# Mutations in a nanobody designed against a bacterial DUF503 protein

## The starting design

The starting design was a nanobody of 122 residues that sat against a largely helical surface of a bacterial DUF503 domain-containing protein. All structures and binding effects described here were computed rather than measured, and may be mistaken.

Target sequence: MGSSVFEVGDARLSDWTSRRRAATPPETKAVHVGTLEVGLAVHAAQSLKDRRRSVESLKRRIRNTFNAAVADLDDDPVPGRARIGVSCVSNDPRRLDAQMRAILEFIERVHLDLEVTDDAIEIIHL

Starting nanobody: QVQLQESGGGLVQAGGSLRLSCAVSGSIFSVKFMGWYRQAPGKQREFVASIDRGGDTLYRDSVKGRFTISRDNAKNTVYLQMNSLKPEDTAVYYCNALVLTDDDPSFPNEYWGQGTQVTVSS

A model of the two together, with the target as the first chain:
Amino acid sequence: MGSSVFEVGDARLSDWTSRRRAATPPETKAVHVGTLEVGLAVHAAQSLKDRRRSVESLKRRIRNTFNAAVADLDDDPVPGRARIGVSCVSNDPRRLDAQMRAILEFIERVHLDLEVTDDAIEIIHL
Amino acid sequence: QVQLQESGGGLVQAGGSLRLSCAVSGSIFSVKFMGWYRQAPGKQREFVASIDRGGDTLYRDSVKGRFTISRDNAKNTVYLQMNSLKPEDTAVYYCNALVLTDDDPSFPNEYWGQGTQVTVSS
Repeated sequence: MGSSVFEVGDARLSDWTSRRRAATPPETKAVHVGTLEVGLAVHAAQSLKDRRRSVESLKRRIRNTFNAAVADLDDDPVPGRARIGVSCVSNDPRRLDAQMRAILEFIERVHLDLEVTDDAIEIIHL
Repeated sequence: QVQLQESGGGLVQAGGSLRLSCAVSGSIFSVKFMGWYRQAPGKQREFVASIDRGGDTLYRDSVKGRFTISRDNAKNTVYLQMNSLKPEDTAVYYCNALVLTDDDPSFPNEYWGQGTQVTVSS
């Protein structure tokens, strides 16, 4: 344990001199990050161009529909498969988990040339 | 509270046209996504068409070229123009929307209308 034996300010180490107390800011100031990692089969993709078109369309729809960051996670892409990452931030981890699941359901319902093959959702408290 | 109200359904002969409307009302900050689904008796609900906030549209293959989705952001209303209707298009059509409310403008919530019947006779 660090050498903090005092009650002071915020909870971070640079703010070591503090811990959360009943008089501290409400839980609504806590930062949580939701992540969704999705593996995709890209049906009928015969080239990397076909893959890019389908994946970029999905990423755009997610960004336009949800307040989310979206990235292609493949460094060395191949036709027929893709992996994307999605993230959101919130002060409410239960709502954030529900939102990540809503994004996953959205991906599954949008009738594109993409099929979800695996997924992982994590909620990270910072 | 957010409500979706469909209208425009009815009975039409094959080859005919109908225009469905869905108005979103309530404490709305933004309507992020709107779509139409349909369900025929004894079948699963299926996607028909969607339009997102950026205007990007997507259609089920069987309706491409016959159906057109559009939205009026000032009225928070989505439309589905259905041309060249076939008996296979007979179904209850449901409006779907992802909406940011005034109370929670950070994460959209999903809402469904109660459906409007479209019947295409041969």

Residues are numbered sequentially along each chain, not by an antibody scheme. Target residues are always labelled as such, and all others belong to the binder.

In CDR1, Lys32 and Phe33 rested on target Thr65, with Phe33 also reaching target Phe106. CDR2 was more polar: Ser50 hydrogen-bonded to target Arg61, Asp52 and Arg53 to target Asn64, and Asp56 formed a salt bridge with target Arg60. Nearby, Leu58 lay against target Arg61 and Leu112, and framework Phe47 against target His111.

In CDR3, Leu98 met target Thr65, Phe66 and Phe106, Pro108 leaned on target Phe66, and Phe107 nestled among target Ser90, Arg95, Leu96 and Gln99. Asp104 and Glu110 paired with target Arg95 and Arg109, respectively. Each mutant was made from, and compared with, the best design so far, called the incumbent.

## Ser50→Asp and Pro108→Ala

Modelled with the target, the mutant carrying Ser50→Asp and Pro108→Ala seemed a weaker binder. Ser50 had hydrogen-bonded to target Arg61, and Pro108 had rested on target Phe66. The mutant could not be placed reliably, so neither its contacts nor the responsible mutation could be identified.

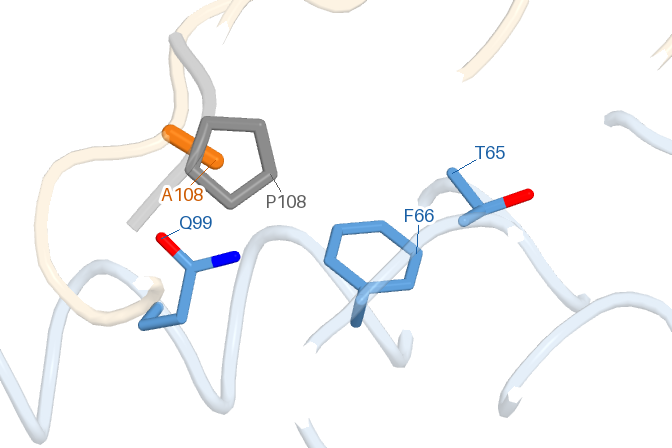
Pro108→Ala laid onto the earlier pose, with the old side chain in gray, the new in orange, and target Thr65, Phe66 and Gln99 in blue. Dashes in these pictures mark polar contacts in a single prediction; the discussion ignores those that don't recur across predictions.

## Phe107→Tyr

With Phe107→Tyr, the binder's predicted hold loosened greatly. The phenyl ring had fitted among target Ser90, Arg95, Leu96 and Gln99, whereas the mutant had no dependable binding geometry. Tyrosine adds only a hydroxyl, which suggested that the site lacked room or a hydrogen-bond partner at the ring's tip.

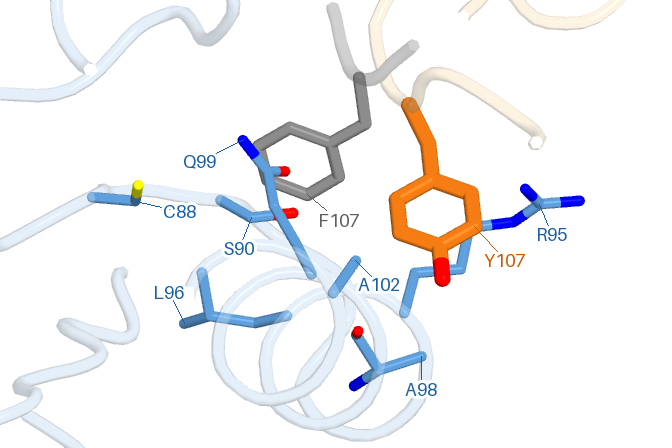
Phe107→Tyr among target residues including Ser90, Arg95, Leu96 and Gln99.

## Thr57→Ile

When Thr57→Ile was made, computed binding went up, and this mutant became the incumbent. Both residues only grazed target Arg61, and Leu98 lost its contact with target Phe66, so the contacts did not explain the gain.

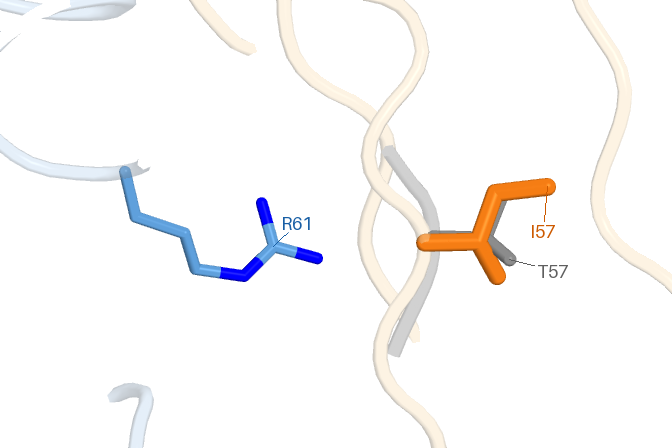
Thr57→Ile beside target Arg61.

## Phe29→Tyr and Leu98→Phe

The pair Phe29→Tyr and Leu98→Phe brought a gain in predicted affinity, and both were carried forward. Position 29 in CDR1 made no lasting target contact in either form. Phe98 kept the leucine's contacts with target Thr65 and Phe106 and also reached target Phe66. A larger, aromatic side chain plausibly filled this aromatic patch better, although the two mutations were not tested singly.

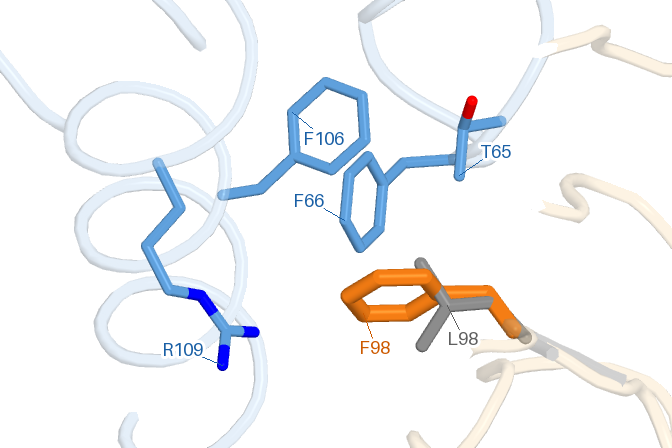
Leu98→Phe with target Thr65, Phe66, Phe106 and Arg109.

## Leu58→Asp and Phe107→Ser

In the modelled complex, the mutant with Leu58→Asp and Phe107→Ser appeared to bind more weakly. Leu58, which in the incumbent lay against target Arg61, Val110 and His111, gave way to an aspartate salt-bridged to that arginine. Ser107 retained only target Gln99 from the ring's former neighbours. Phe33 and Phe98 both left target Thr65, though Phe98 gained target Arg109. Lost nonpolar packing probably outweighed the new charge pair.

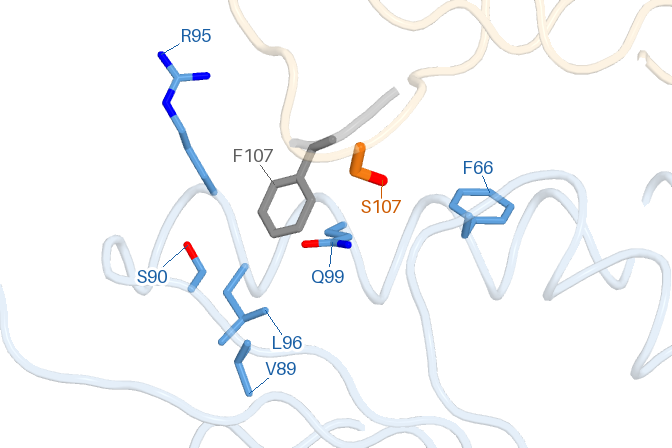
Phe107→Ser with target Phe66, Val89, Ser90, Arg95, Leu96 and Gln99.

## Phe98→Leu and Phe107→Tyr

With Phe98→Leu and Phe107→Tyr, the computed grip on the target slackened sharply. The mutations removed the ring lying on target Thr65, Phe66 and Phe106 and added a hydroxyl to the ring beside target Leu96. No trustworthy pose emerged. Since Tyr107 alone had already been very unfavorable, the cost of reverting position 98 could not be separated out.

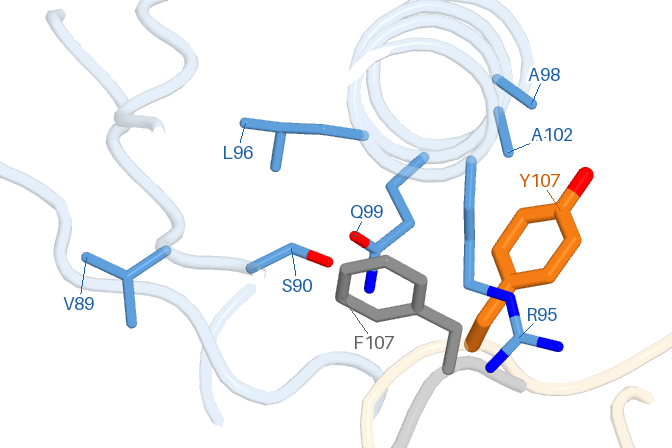
Phe107→Tyr near target residues including Ser90, Arg95, Leu96, Gln99 and Ala102.

## Ile57→Lys and Val99→Ile

When Ile57→Lys and Val99→Ile were introduced, predicted binding went down. In the incumbent, the Ile57 backbone hydrogen-bonded to target Arg61, which Lys57 merely brushed; position 99 had no stable contact before or after. Ser50 and Ser106 gained hydrogen bonds to target Arg61 and Arg95, respectively, but Phe107 exchanged target Ser90, Arg95 and Leu96 for target Phe66. That shift, or a positive charge placed near an arginine, may have caused the loss.

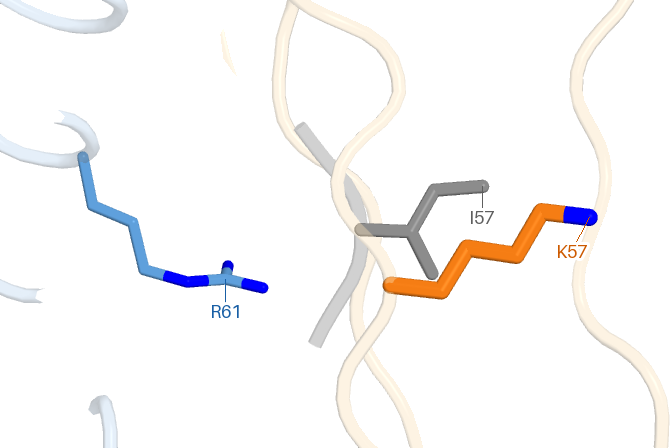
Ile57→Lys beside target Arg61.

## Asp52→Gln and Leu58→Gly

The combination of Asp52→Gln and Leu58→Gly registered a loss in computed affinity. Asp52 had touched and hydrogen-bonded to target Asn64, whereas the longer glutamine bonded to target Thr65 and the backbone of target Arg61. Gly58, lacking a side chain, gave up nearly all the packing against target Arg61, Val110 and His111. Either change could have been responsible.

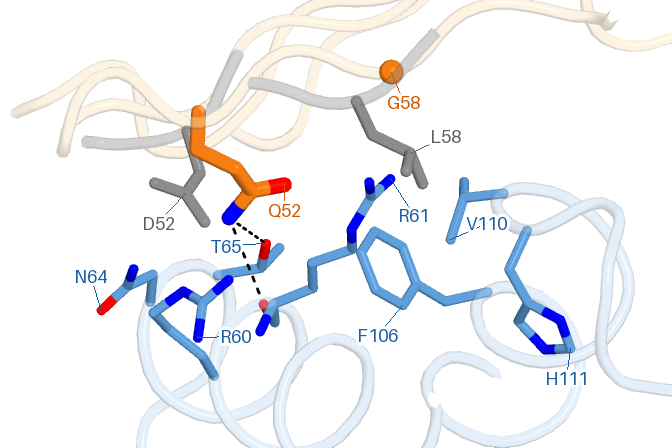
Asp52→Gln and Leu58→Gly with target residues including Arg61, Asn64, Thr65, Val110 and His111.

## Lys32→Ser and Ser50→Asp

As modelled, the mutant bearing Lys32→Ser and Ser50→Asp looked a much weaker binder. Ser32 stayed against target Thr65 and added a hydrogen bond to its backbone. Asp50 formed a salt bridge with target Arg61, where the incumbent's serine had no persistent contact, while Asp56 ceased to pack against target Arg60. These contacts did not account for so large a loss. One possibility was that stripping water from Asp50 cost more than its salt bridge repaid.

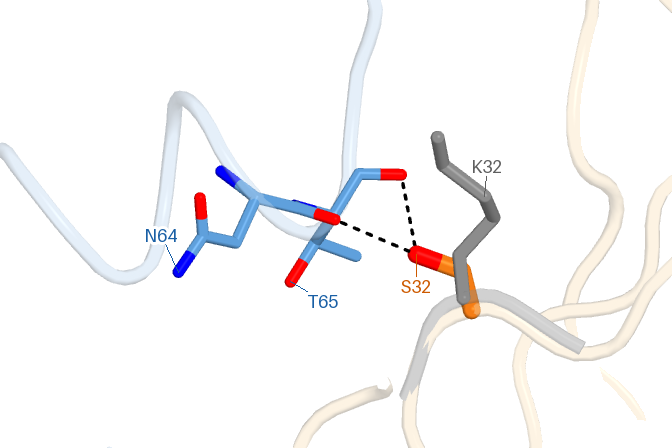
Lys32→Ser beside target Asn64 and Thr65.

## Asp56→Gly and Phe107→Arg

With Asp56→Gly and Phe107→Arg, the expected hold became far looser. Asp56 had paired with target Arg60 and hydrogen-bonded to target Asn64, and glycine had no side chain to do either. Arg107 put a positive charge where a neutral ring had lain against target Arg95 and Leu96. Both changes were plausibly harmful, but the mutant's placement was too uncertain to confirm this.

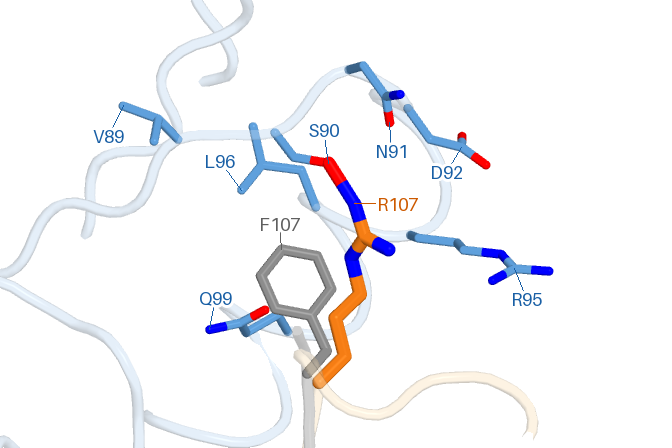
Phe107→Arg among target residues including Ser90, Asp92, Arg95, Leu96 and Gln99.

## Phe107→Gln and Pro108→His

Making Phe107→Gln and Pro108→His sent predicted binding steeply down. The two rings had covered target residues from Phe66 across to Ser90 and Leu96, and their replacements yielded no convincing complex. More polar side chains may have suited this surface poorly, and losing proline may also have loosened the loop.

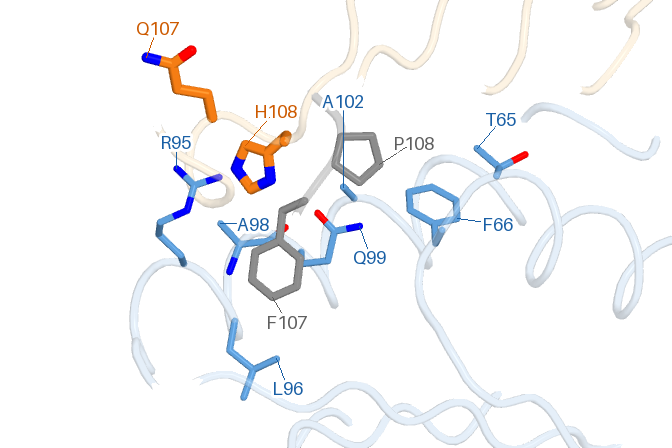
Phe107→Gln and Pro108→His laid onto the earlier pose, with target residues including Phe66, Arg95, Leu96 and Gln99.

## Val31→Ile and Arg53→Ser

Together, Val31→Ile and Arg53→Ser produced a gain in modelled affinity, giving a new incumbent. Position 31 had no consistent target contact with either residue. Arg53 had by then only skimmed target Asn64, whereas Ser53 hydrogen-bonded to its backbone, and Phe107 additionally reached target Cys88. A small neutral residue may have fitted better beside this arginine-bearing helix, but an indirect contribution from Ile31 could not be excluded.

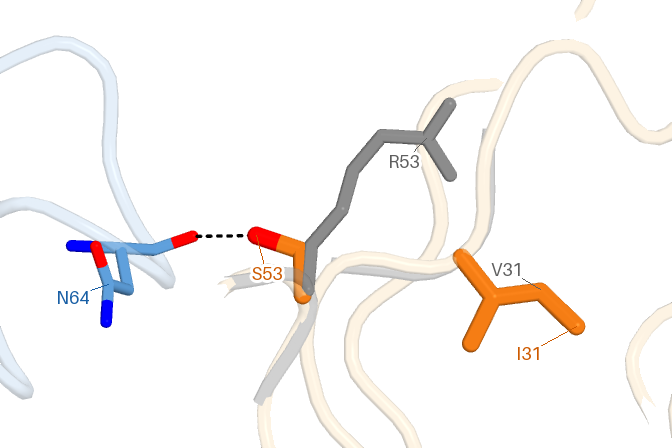
Arg53→Ser and Val31→Ile with target Asn64.

## Gly54→Thr

The Gly54→Thr mutant, modelled on the target, was seemingly a weaker binder. Glycine had scarcely met target Asn64, while threonine packed against it and formed a hydrogen bond. Tyr37 and Trp112 also gained contacts with target Arg109. However, Ser53 lost its bond to target Asn64, and Phe107 lost both target Cys88 and its backbone bond to target Arg95. The added bulk may have shifted the binder's seating.

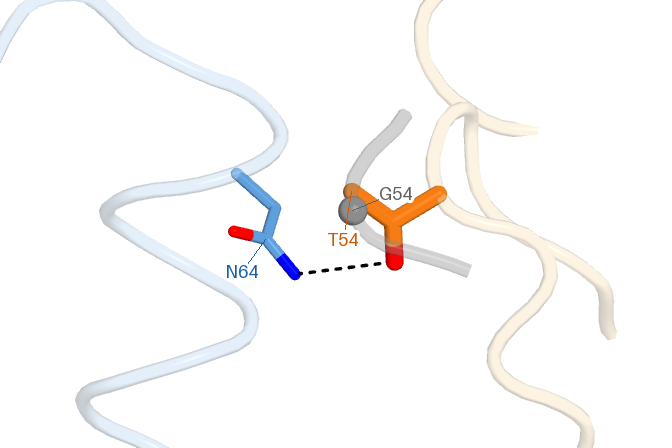
Gly54→Thr beside target Asn64.

## Pro105→Arg

With Pro105→Arg, the predicted hold was essentially unchanged, and the incumbent was retained. Neither residue engaged the target steadily, which probably explained the tolerance. The backbone hydrogen bond from Phe107 to target Arg95 disappeared without evident cost.

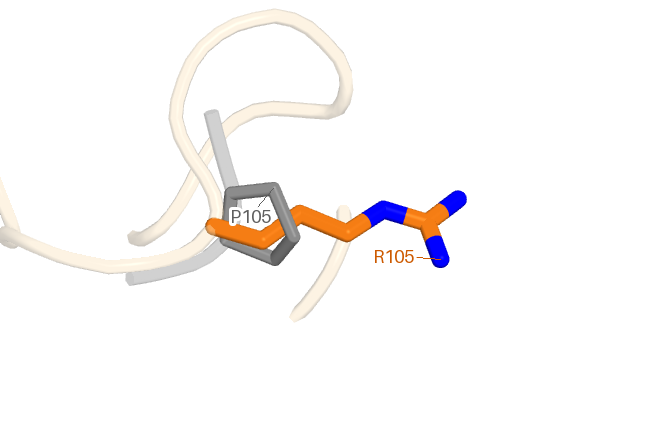
Pro105→Arg, with no target residue near enough to be drawn.

## Gly55→Ser and Asn109→Asp

When Gly55→Ser and Asn109→Asp were made, computed binding stayed about level, and neither was kept. Position 55 formed no regular contact in either design, and Asp109 gave up only a glancing approach to target Arg95. Both positions appeared peripheral.

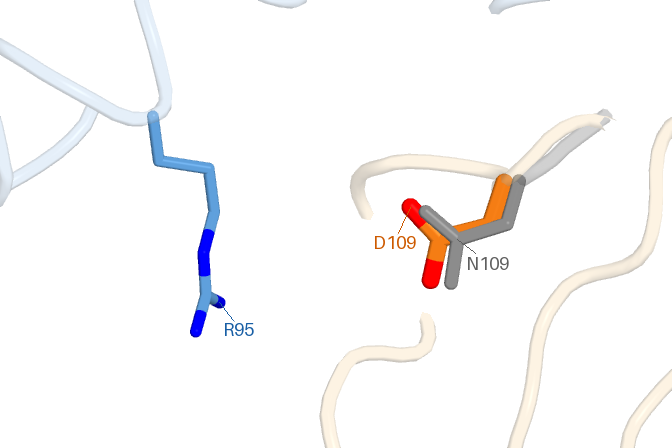
Asn109→Asp near target Arg95.

## Pro108→Tyr

Pro108→Tyr resulted in a large loss of predicted affinity. Proline had contacted only target Phe66, whereas tyrosine spread over target Thr65, Phe66, Asn67 and Gln99 and hydrogen-bonded to the backbone of target Asn67. Its neighbour Phe107, however, lost target Cys88 and Leu96 and its backbone bond to target Arg95. The compact, rigid proline probably served to position that ring, a role the extra contacts did not replace.

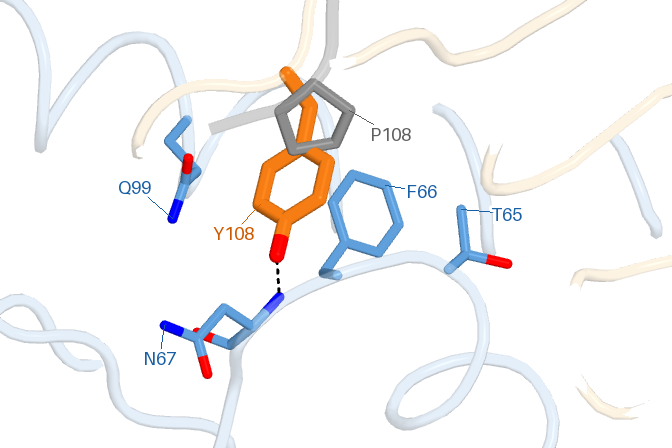
Pro108→Tyr with target Thr65, Phe66, Asn67 and Gln99.

## Phe33→Gln and Phe107→Leu

In its computed complex, the mutant with Phe33→Gln and Phe107→Leu appeared a far weaker binder. Gln33 stayed on target Thr65 and Phe106, hydrogen-bonding to the former, but lost target Val110. Leu107 kept target Arg95 and Gln99 but no longer reached target Cys88, Ser90 or Leu96. New hydrogen bonds from Tyr37 to target Arg109 and from Ser50 to target Arg61 apparently could not offset the missing aromatic packing.

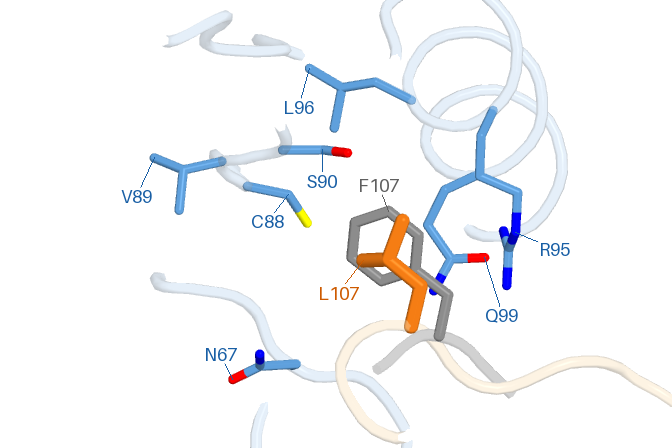
Phe107→Leu among target residues including Cys88, Ser90, Arg95, Leu96 and Gln99.

## The final design and what the predictions favor

The best design overall was the incumbent established by Val31→Ile and Arg53→Ser, which also carried Thr57→Ile, Phe29→Tyr and Leu98→Phe. It was predicted to bind far better than the starting design, and its interface was modelled with confidence.

Final nanobody: QVQLQESGGGLVQAGGSLRLSCAVSGSIYSIKFMGWYRQAPGKQREFVASIDSGGDILYRDSVKGRFTISRDNAKNTVYLQMNSLKPEDTAVYYCNAFVLTDDDPSFPNEYWGQGTQVTVSS

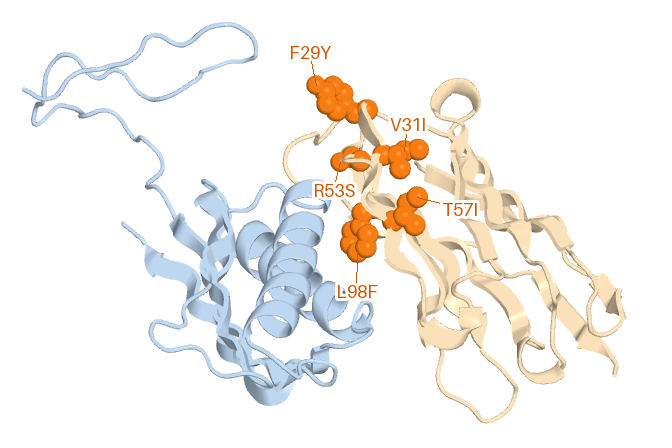
The whole final complex, with the target in pale blue, the binder in pale orange, and side chains that differ from the start as orange spheres.

Above all, the predictions favor phenylalanine at binder position 107, seated against target Cys88, Ser90, Arg95, Leu96 and Gln99, followed by proline at 108 on target Phe66. Every mutant altered at either position fared worse, although only the tyrosine substitutions were tested alone. They also favor aromatic rings at 33 and 98 over the patch formed by target Thr65, Phe66, Phe106 and Val110, and leucine at 58 against target Arg61 and Leu112, though this evidence came from paired mutations.

Around that nonpolar core, the favored design uses short polar side chains at 52 and 53 to hydrogen-bond to target Asn64, and acids at 56, 104 and 110 to meet target Arg60, Arg95 and Arg109; the last two acids were never varied. Isoleucine is preferred to threonine at 57, and glycine to threonine at 54, while positions 55, 105 and 109 tolerated the changes tried.

The predictions argue against a polar, charged or smaller residue at 107, a bulky one at 108 and, less certainly, aspartate at 50 or lysine at 57. They also discourage trading established packing for new hydrogen bonds or salt bridges, since several mutants gained such bonds and were still predicted to bind more weakly.